A leucine on one of the target's helices sat where side chains from neighbouring binder strands converged. The target was a bacterial 3-hydroxyacyl-CoA dehydrogenase C-terminal domain-containing protein, and the binder was a 63-residue minibinder. All structures and binding effects described here were computed, and none was measured.

Target sequence: MVVDSSAEALEIATKACKDAGKVPIQVKDVVGFAVNRMLFALWNEALRLVEEGACTPEDIDVGCKLGLGHPVGPFELMDLTSNTLNLQVGKILEDAYGDRFHPRPILKQVVAAGRAGRKVGRGWYKYDK

Starting binder: EWEVFEMSGNEIYIEEKENTVIIIFVHKETGEIQKYAFTLDEDGNFFLDIEYITEEEFEEILQ

That leucine was the target's L80, contacted by binder F5, M7, I14, I23 and F25. Binder strand 4 lay against the target's L39, P71, L77 and T81, while strand 5 made backbone hydrogen bonds to the target's G32 and N36. Each trial edited the parent sequence, meaning the best binder found up to then.

Trial 1 combined D49H and I50E, and predicted affinity decreased sharply. In strand 5, D49 had rested against the target's K28, and I50 had grazed the target's V35. The variant could not be placed on the target with confidence, so no new contacts could be read. Removing an acid beside a lysine or putting a charge beside a valine might each have hurt. The parent sequence was kept.

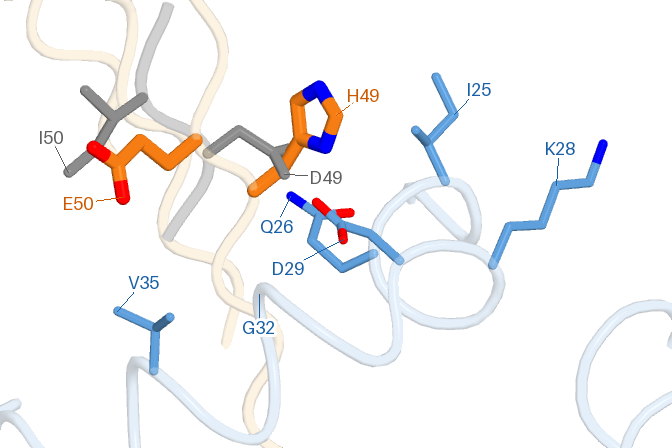
D49H and I50E near the target's K28, D29, G32 and V35, with old side chains gray, new ones orange and target residues blue. Throughout, dashed lines are the polar contacts of just the one model drawn; some don't hold up in repeat predictions, and the text doesn't count them.

Trial 2, E3D, came out ahead in the prediction and became the parent sequence. In strand 1, glutamate had formed salt bridges with the target's R118 and K129. The shorter aspartate kept only the R118 bridge, and binder D49 lost touch with the target's K28. These losses did not explain the gain, but suggested that reaching K129 was dispensable.

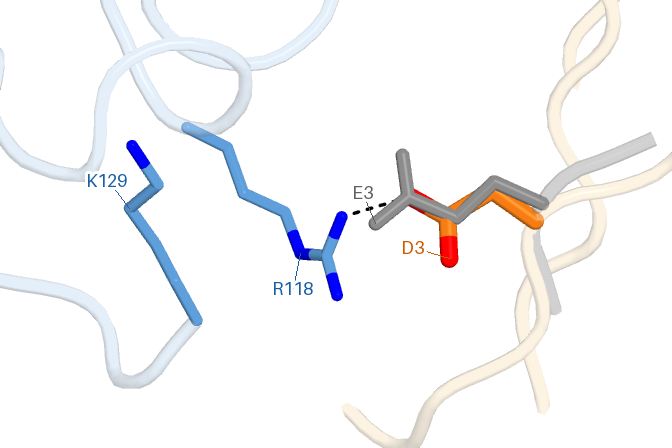
E3D with the target's R118 and K129.

With N10L in trial 3, predicted affinity decreased, and the edit was dropped. The strand 2 asparagine had hydrogen-bonded to the backbone of the target's P71, whereas leucine could only lean against that proline. Binder S8 also lost its hydrogen bond to the target's E76, and binder M7 left the target's L80, although binder D49 regained the target's K28. This spot seemed to suit a hydrogen-bond donor better than a nonpolar group.

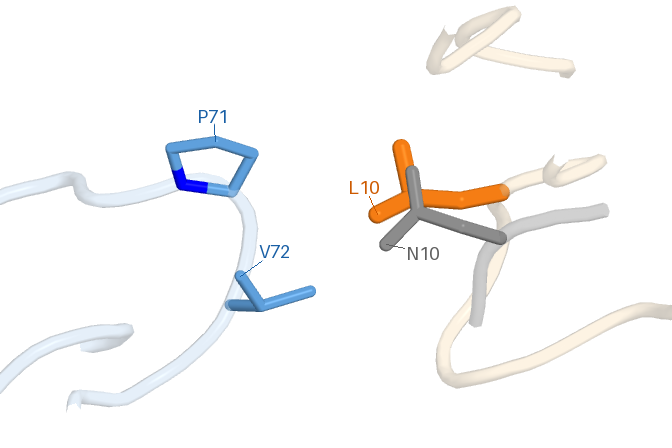
N10L beside the target's P71 and V72.

Trial 4 introduced L48F, which came out behind in the prediction and was discarded. The strand 5 leucine had touched the target's V35, N36 and L39 while making a backbone hydrogen bond to the target's G32. Phenylalanine kept those side-chain contacts, but that bond disappeared, as did the one from binder F46 to the target's N36. The rigid ring may have fitted less well against the helix.

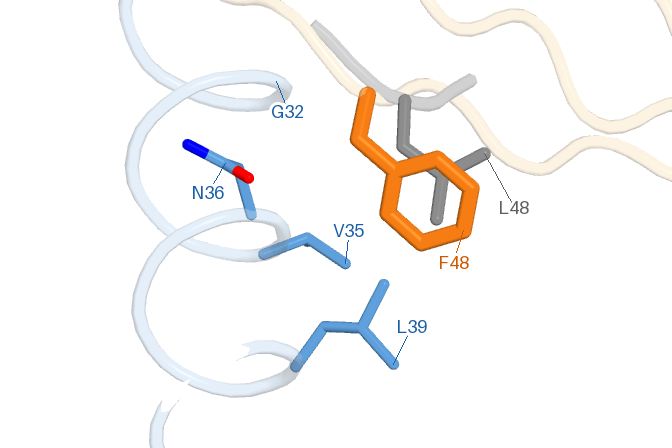
L48F with the target's G32, V35, N36 and L39.

In trial 5, I14Q fell far behind in the prediction and was not kept. On strand 2, nonpolar contact with the target's L80 gave way to a hydrogen bond with that residue's backbone. The whole binder shifted, separating binder D3, M7 and F25 from the target's R118, V72 and P71, respectively. The cost may have come from that displacement more than from glutamine itself.

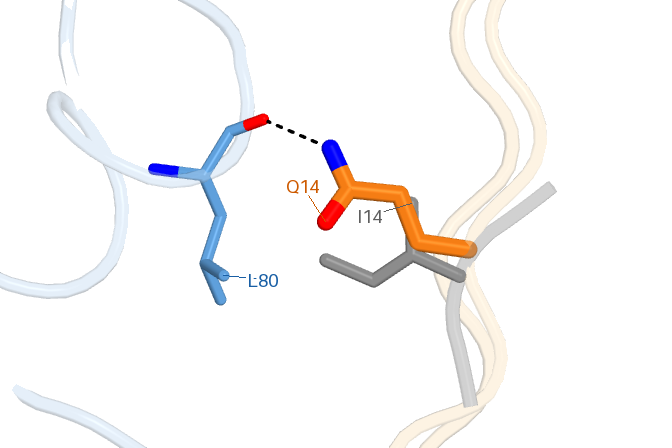
I14Q beside the target's L80.

Trial 6 paired F47I with L48F, and predicted affinity decreased, leaving the parent sequence in place. F47 had covered the target's D29, G32 and F33, while isoleucine missed F33. Binder F48 retained the leucine's contacts, this time including the bond to the target's G32. Since L48F had already fallen behind alone, the result said little about F47I.

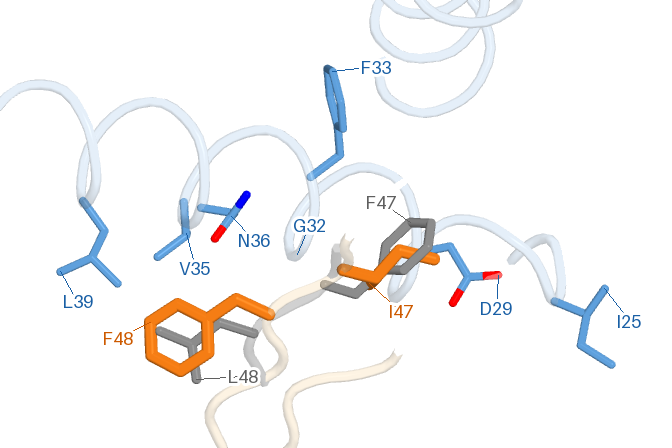
F47I and L48F with the target's D29, G32, F33, V35, N36 and L39.

Y36R, in trial 7, came out behind in the prediction and was set aside. The strand 4 tyrosine had spanned the target's P71 and L77. Arginine touched only P71, and binder F25 lost the target's L80. A flat ring probably covered this nonpolar patch better than a flexible, charged chain.

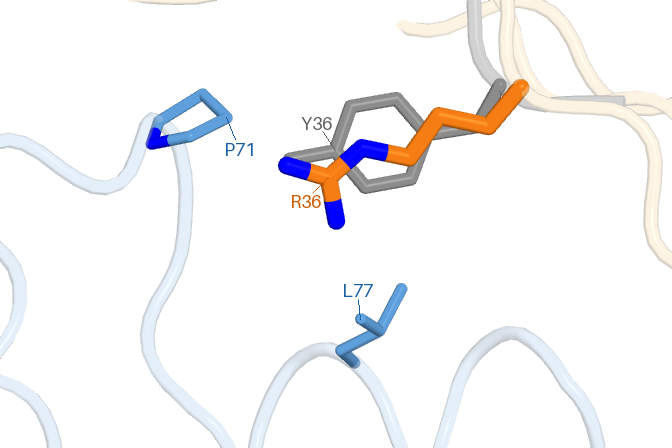
Y36R with the target's P71 and L77.

Predicted affinity increased in trial 8, which combined V21T and F47I, and both entered the parent sequence. Binder position 21, in strand 3, made no lasting target contact as either residue. I47 now reached the target's D29, G32 and F33, as phenylalanine had, while binder F46 lost its bond and packing with the target's N36. The contacts offered no reason for the gain, and neither edit could be credited alone.

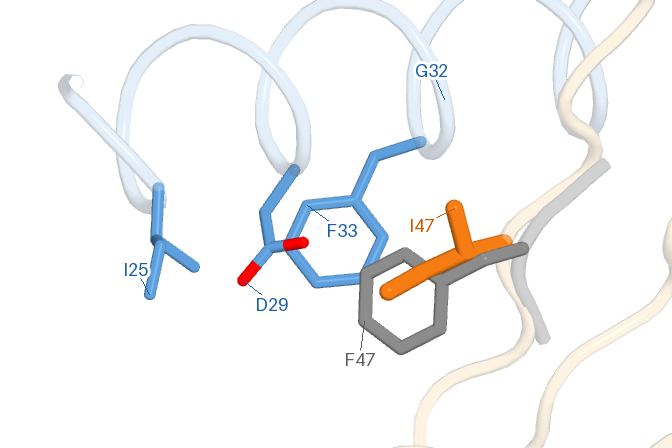
F47I with the target's I25, D29, G32 and F33.

Trial 9 joined I14Q to D43N and came out ahead in the prediction, so both were carried forward. Q14 again exchanged packing on the target's L80 for a bond to its backbone, now without the shift of trial 5. Binder position 43, in a loop, stayed clear of the target before and after losing its charge. The reversal could have reflected D43N, the edits inherited from trial 8, or their combination.

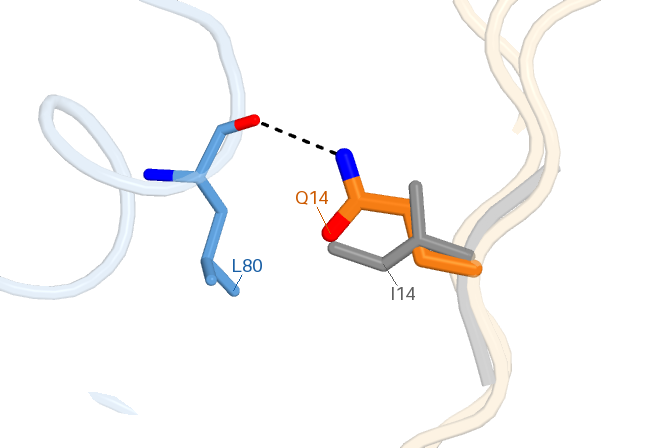
I14Q with the target's L80.

I12V, in trial 10, increased predicted affinity and joined the parent sequence. The strand 2 isoleucine had only brushed the target's V72 and L80, and valine made no persistent contact. Elsewhere, binder L40, N45 and F46 gained contact with the target's L85, I92 and N36, respectively, while binder L48 lost the target's L39. Trimming a methyl group may have let the sheet settle more closely at its far side.

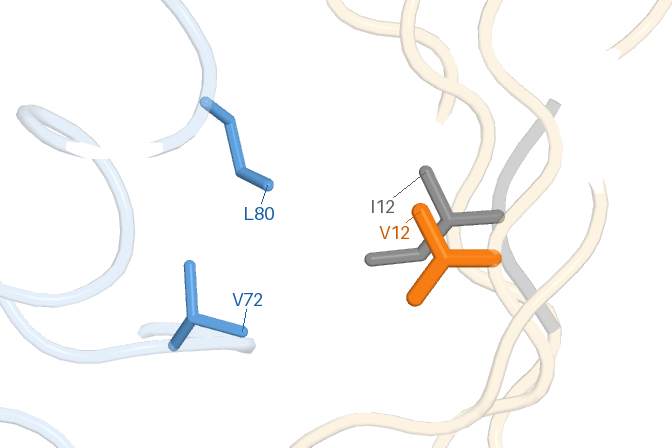
I12V near the target's V72 and L80.

Trial 11 made F5L and I47L together, and the pair came out far behind in the prediction and was dropped. In strand 1, L5 still touched the target's L80 and R118, as the ring had. L47 kept the target's D29 and F33 but lost G32. Binder L40, D41 and N45 came away from the target's L85, F33 and I92, respectively. Either edit could have loosened the fit.

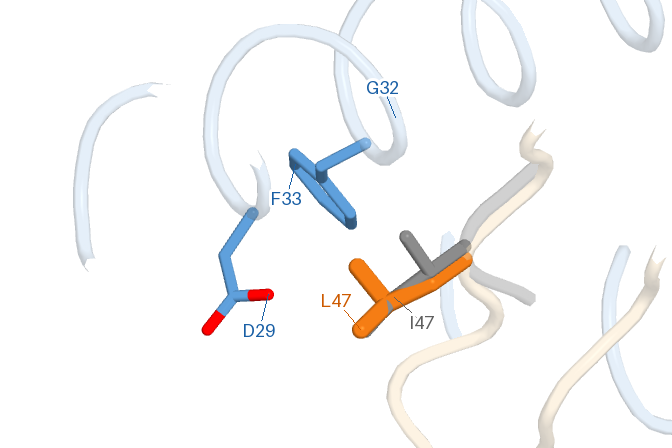
I47L with the target's D29, G32 and F33.

F38H, in trial 12, produced a large decrease in predicted affinity and was discarded. The strand 4 phenylalanine had nestled among the target's L39, L77 and T81. Histidine kept T81 and reached the target's L85, but gave up L39 and L77, and binder Y36 lost the target's P71. A smaller, polar ring was probably a poor match for this leucine-lined surface.

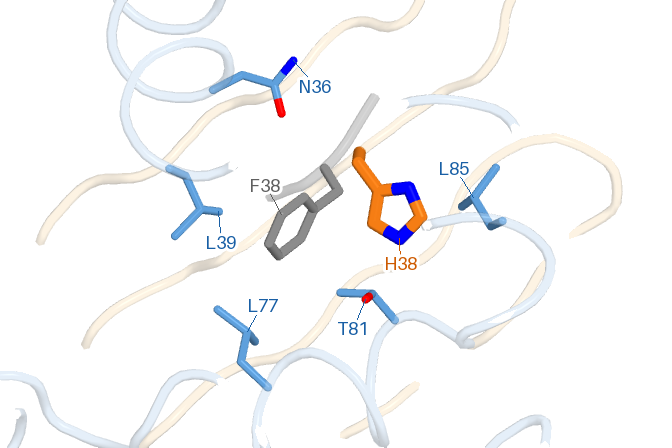
F38H with the target's N36, L39, L77, T81 and L85.

Trial 13 tested L48M, and predicted affinity decreased steeply, so leucine stayed. Methionine preserved the backbone bond to the target's G32 and the contacts with V35 and N36, and additionally reached L39. However, binder F38 lost that same L39, and binder L40 and D41 lost the target's L85 and F33. The longer chain may have gained its contact at its neighbours' expense.

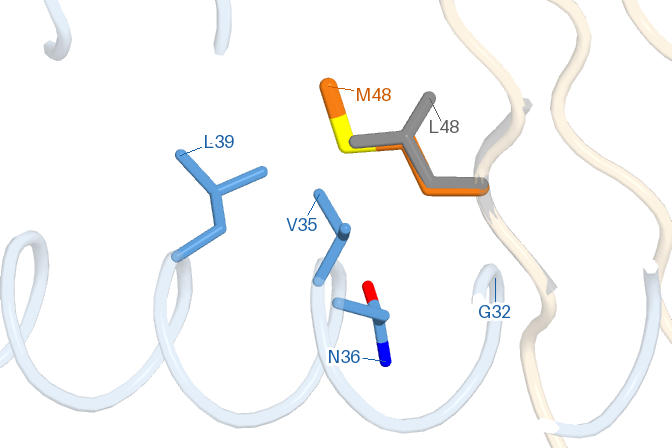
L48M with the target's G32, V35, N36 and L39.

In trial 14, F5V came out far behind in the prediction and was not retained. Phenylalanine had bridged the target's L80 and R118, but valine reached only R118. Binder V12 picked up L80, yet the contacts with the target's L85, I92 and N36 gained in trial 10 vanished. Together with trial 11, this suggested that position 5 benefited from a large ring.

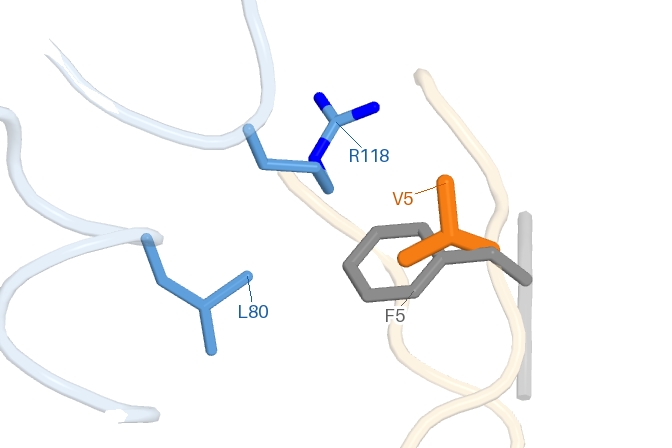
F5V with the target's L80 and R118.

Trial 15 made F38A, which greatly decreased predicted affinity and left the parent sequence unchanged. Alanine held none of the ring's contacts with the target's L39, L77 and T81. Binder M7, F25 and D41 also lost the target's Y127, P71 and F33, respectively. Alongside the histidine result, this implied a need for both bulk and nonpolar character.

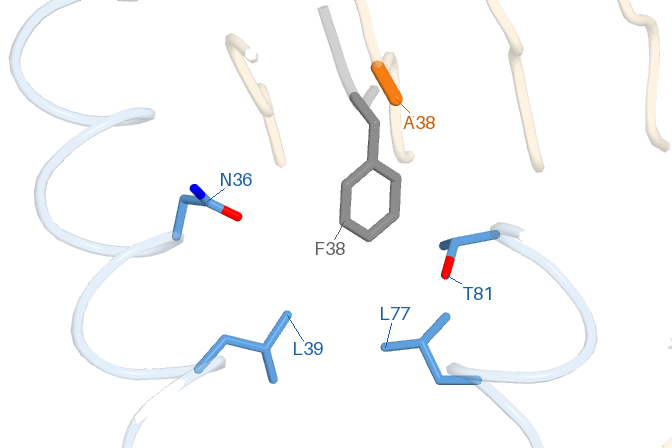
F38A with the target's N36, L39, L77 and T81.

Trial 16 applied L48F to the current parent sequence, where it came out far behind in the prediction and was dropped. The ring kept the leucine's contacts and its bond to the target's G32, and added the target's L39. Meanwhile binder F38, L40 and N45 lost the target's L77, L85 and I92, respectively. As with methionine, a larger side chain appeared to disturb the surrounding fit.

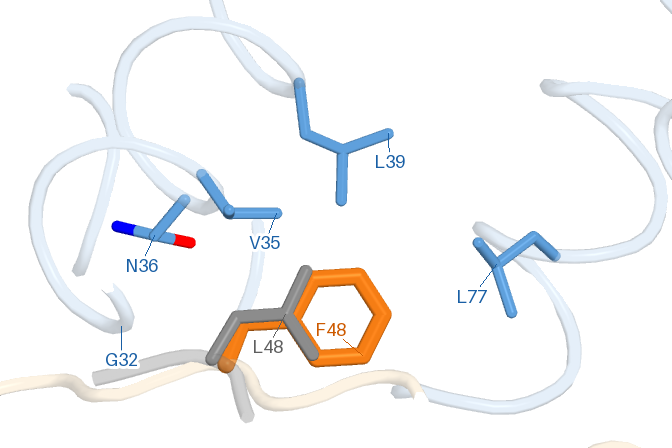
L48F with the target's G32, V35, N36, L39 and L77.

The best design was the one from trial 10, carrying E3D, I12V, I14Q, V21T, F47I and D43N. It came out far ahead of the starting binder in the prediction, with a confidently modelled interface.

Final binder: EWDVFEMSGNEVYQEEKENTTIIIFVHKETGEIQKYAFTLDENGNFILDIEYITEEEFEEILQ

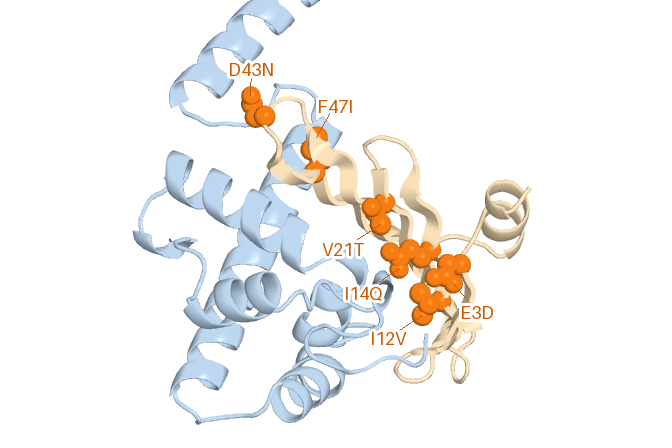
The final complex, with the target pale blue, the binder pale orange and side chains that differ from the start as orange spheres.

For this target, the predictions favored a sheet carrying aromatic side chains over a mostly nonpolar surface. They preferred binder F38 among the target's L39, L77 and T81, binder F5 across the target's L80 and R118, and binder Y36 over the target's P71 and L77. Binder M7, I23, F25 and F46 added packing but were never varied. Binder position 48 did best as leucine, with its backbone bonded to the target's G32, and position 12 did better as the smaller valine.

Among polar contacts, the predictions favored aspartate at binder position 3 facing the target's R118, and asparagine at position 10 bonding to the backbone of the target's P71. Binder Q14 and I47 came out ahead only alongside other edits. The changes they disfavored were shrinking the aromatic side chains or making them more polar, enlarging binder L48, making binder N10 nonpolar, and combining D49H with I50E beside the target's K28 and V35.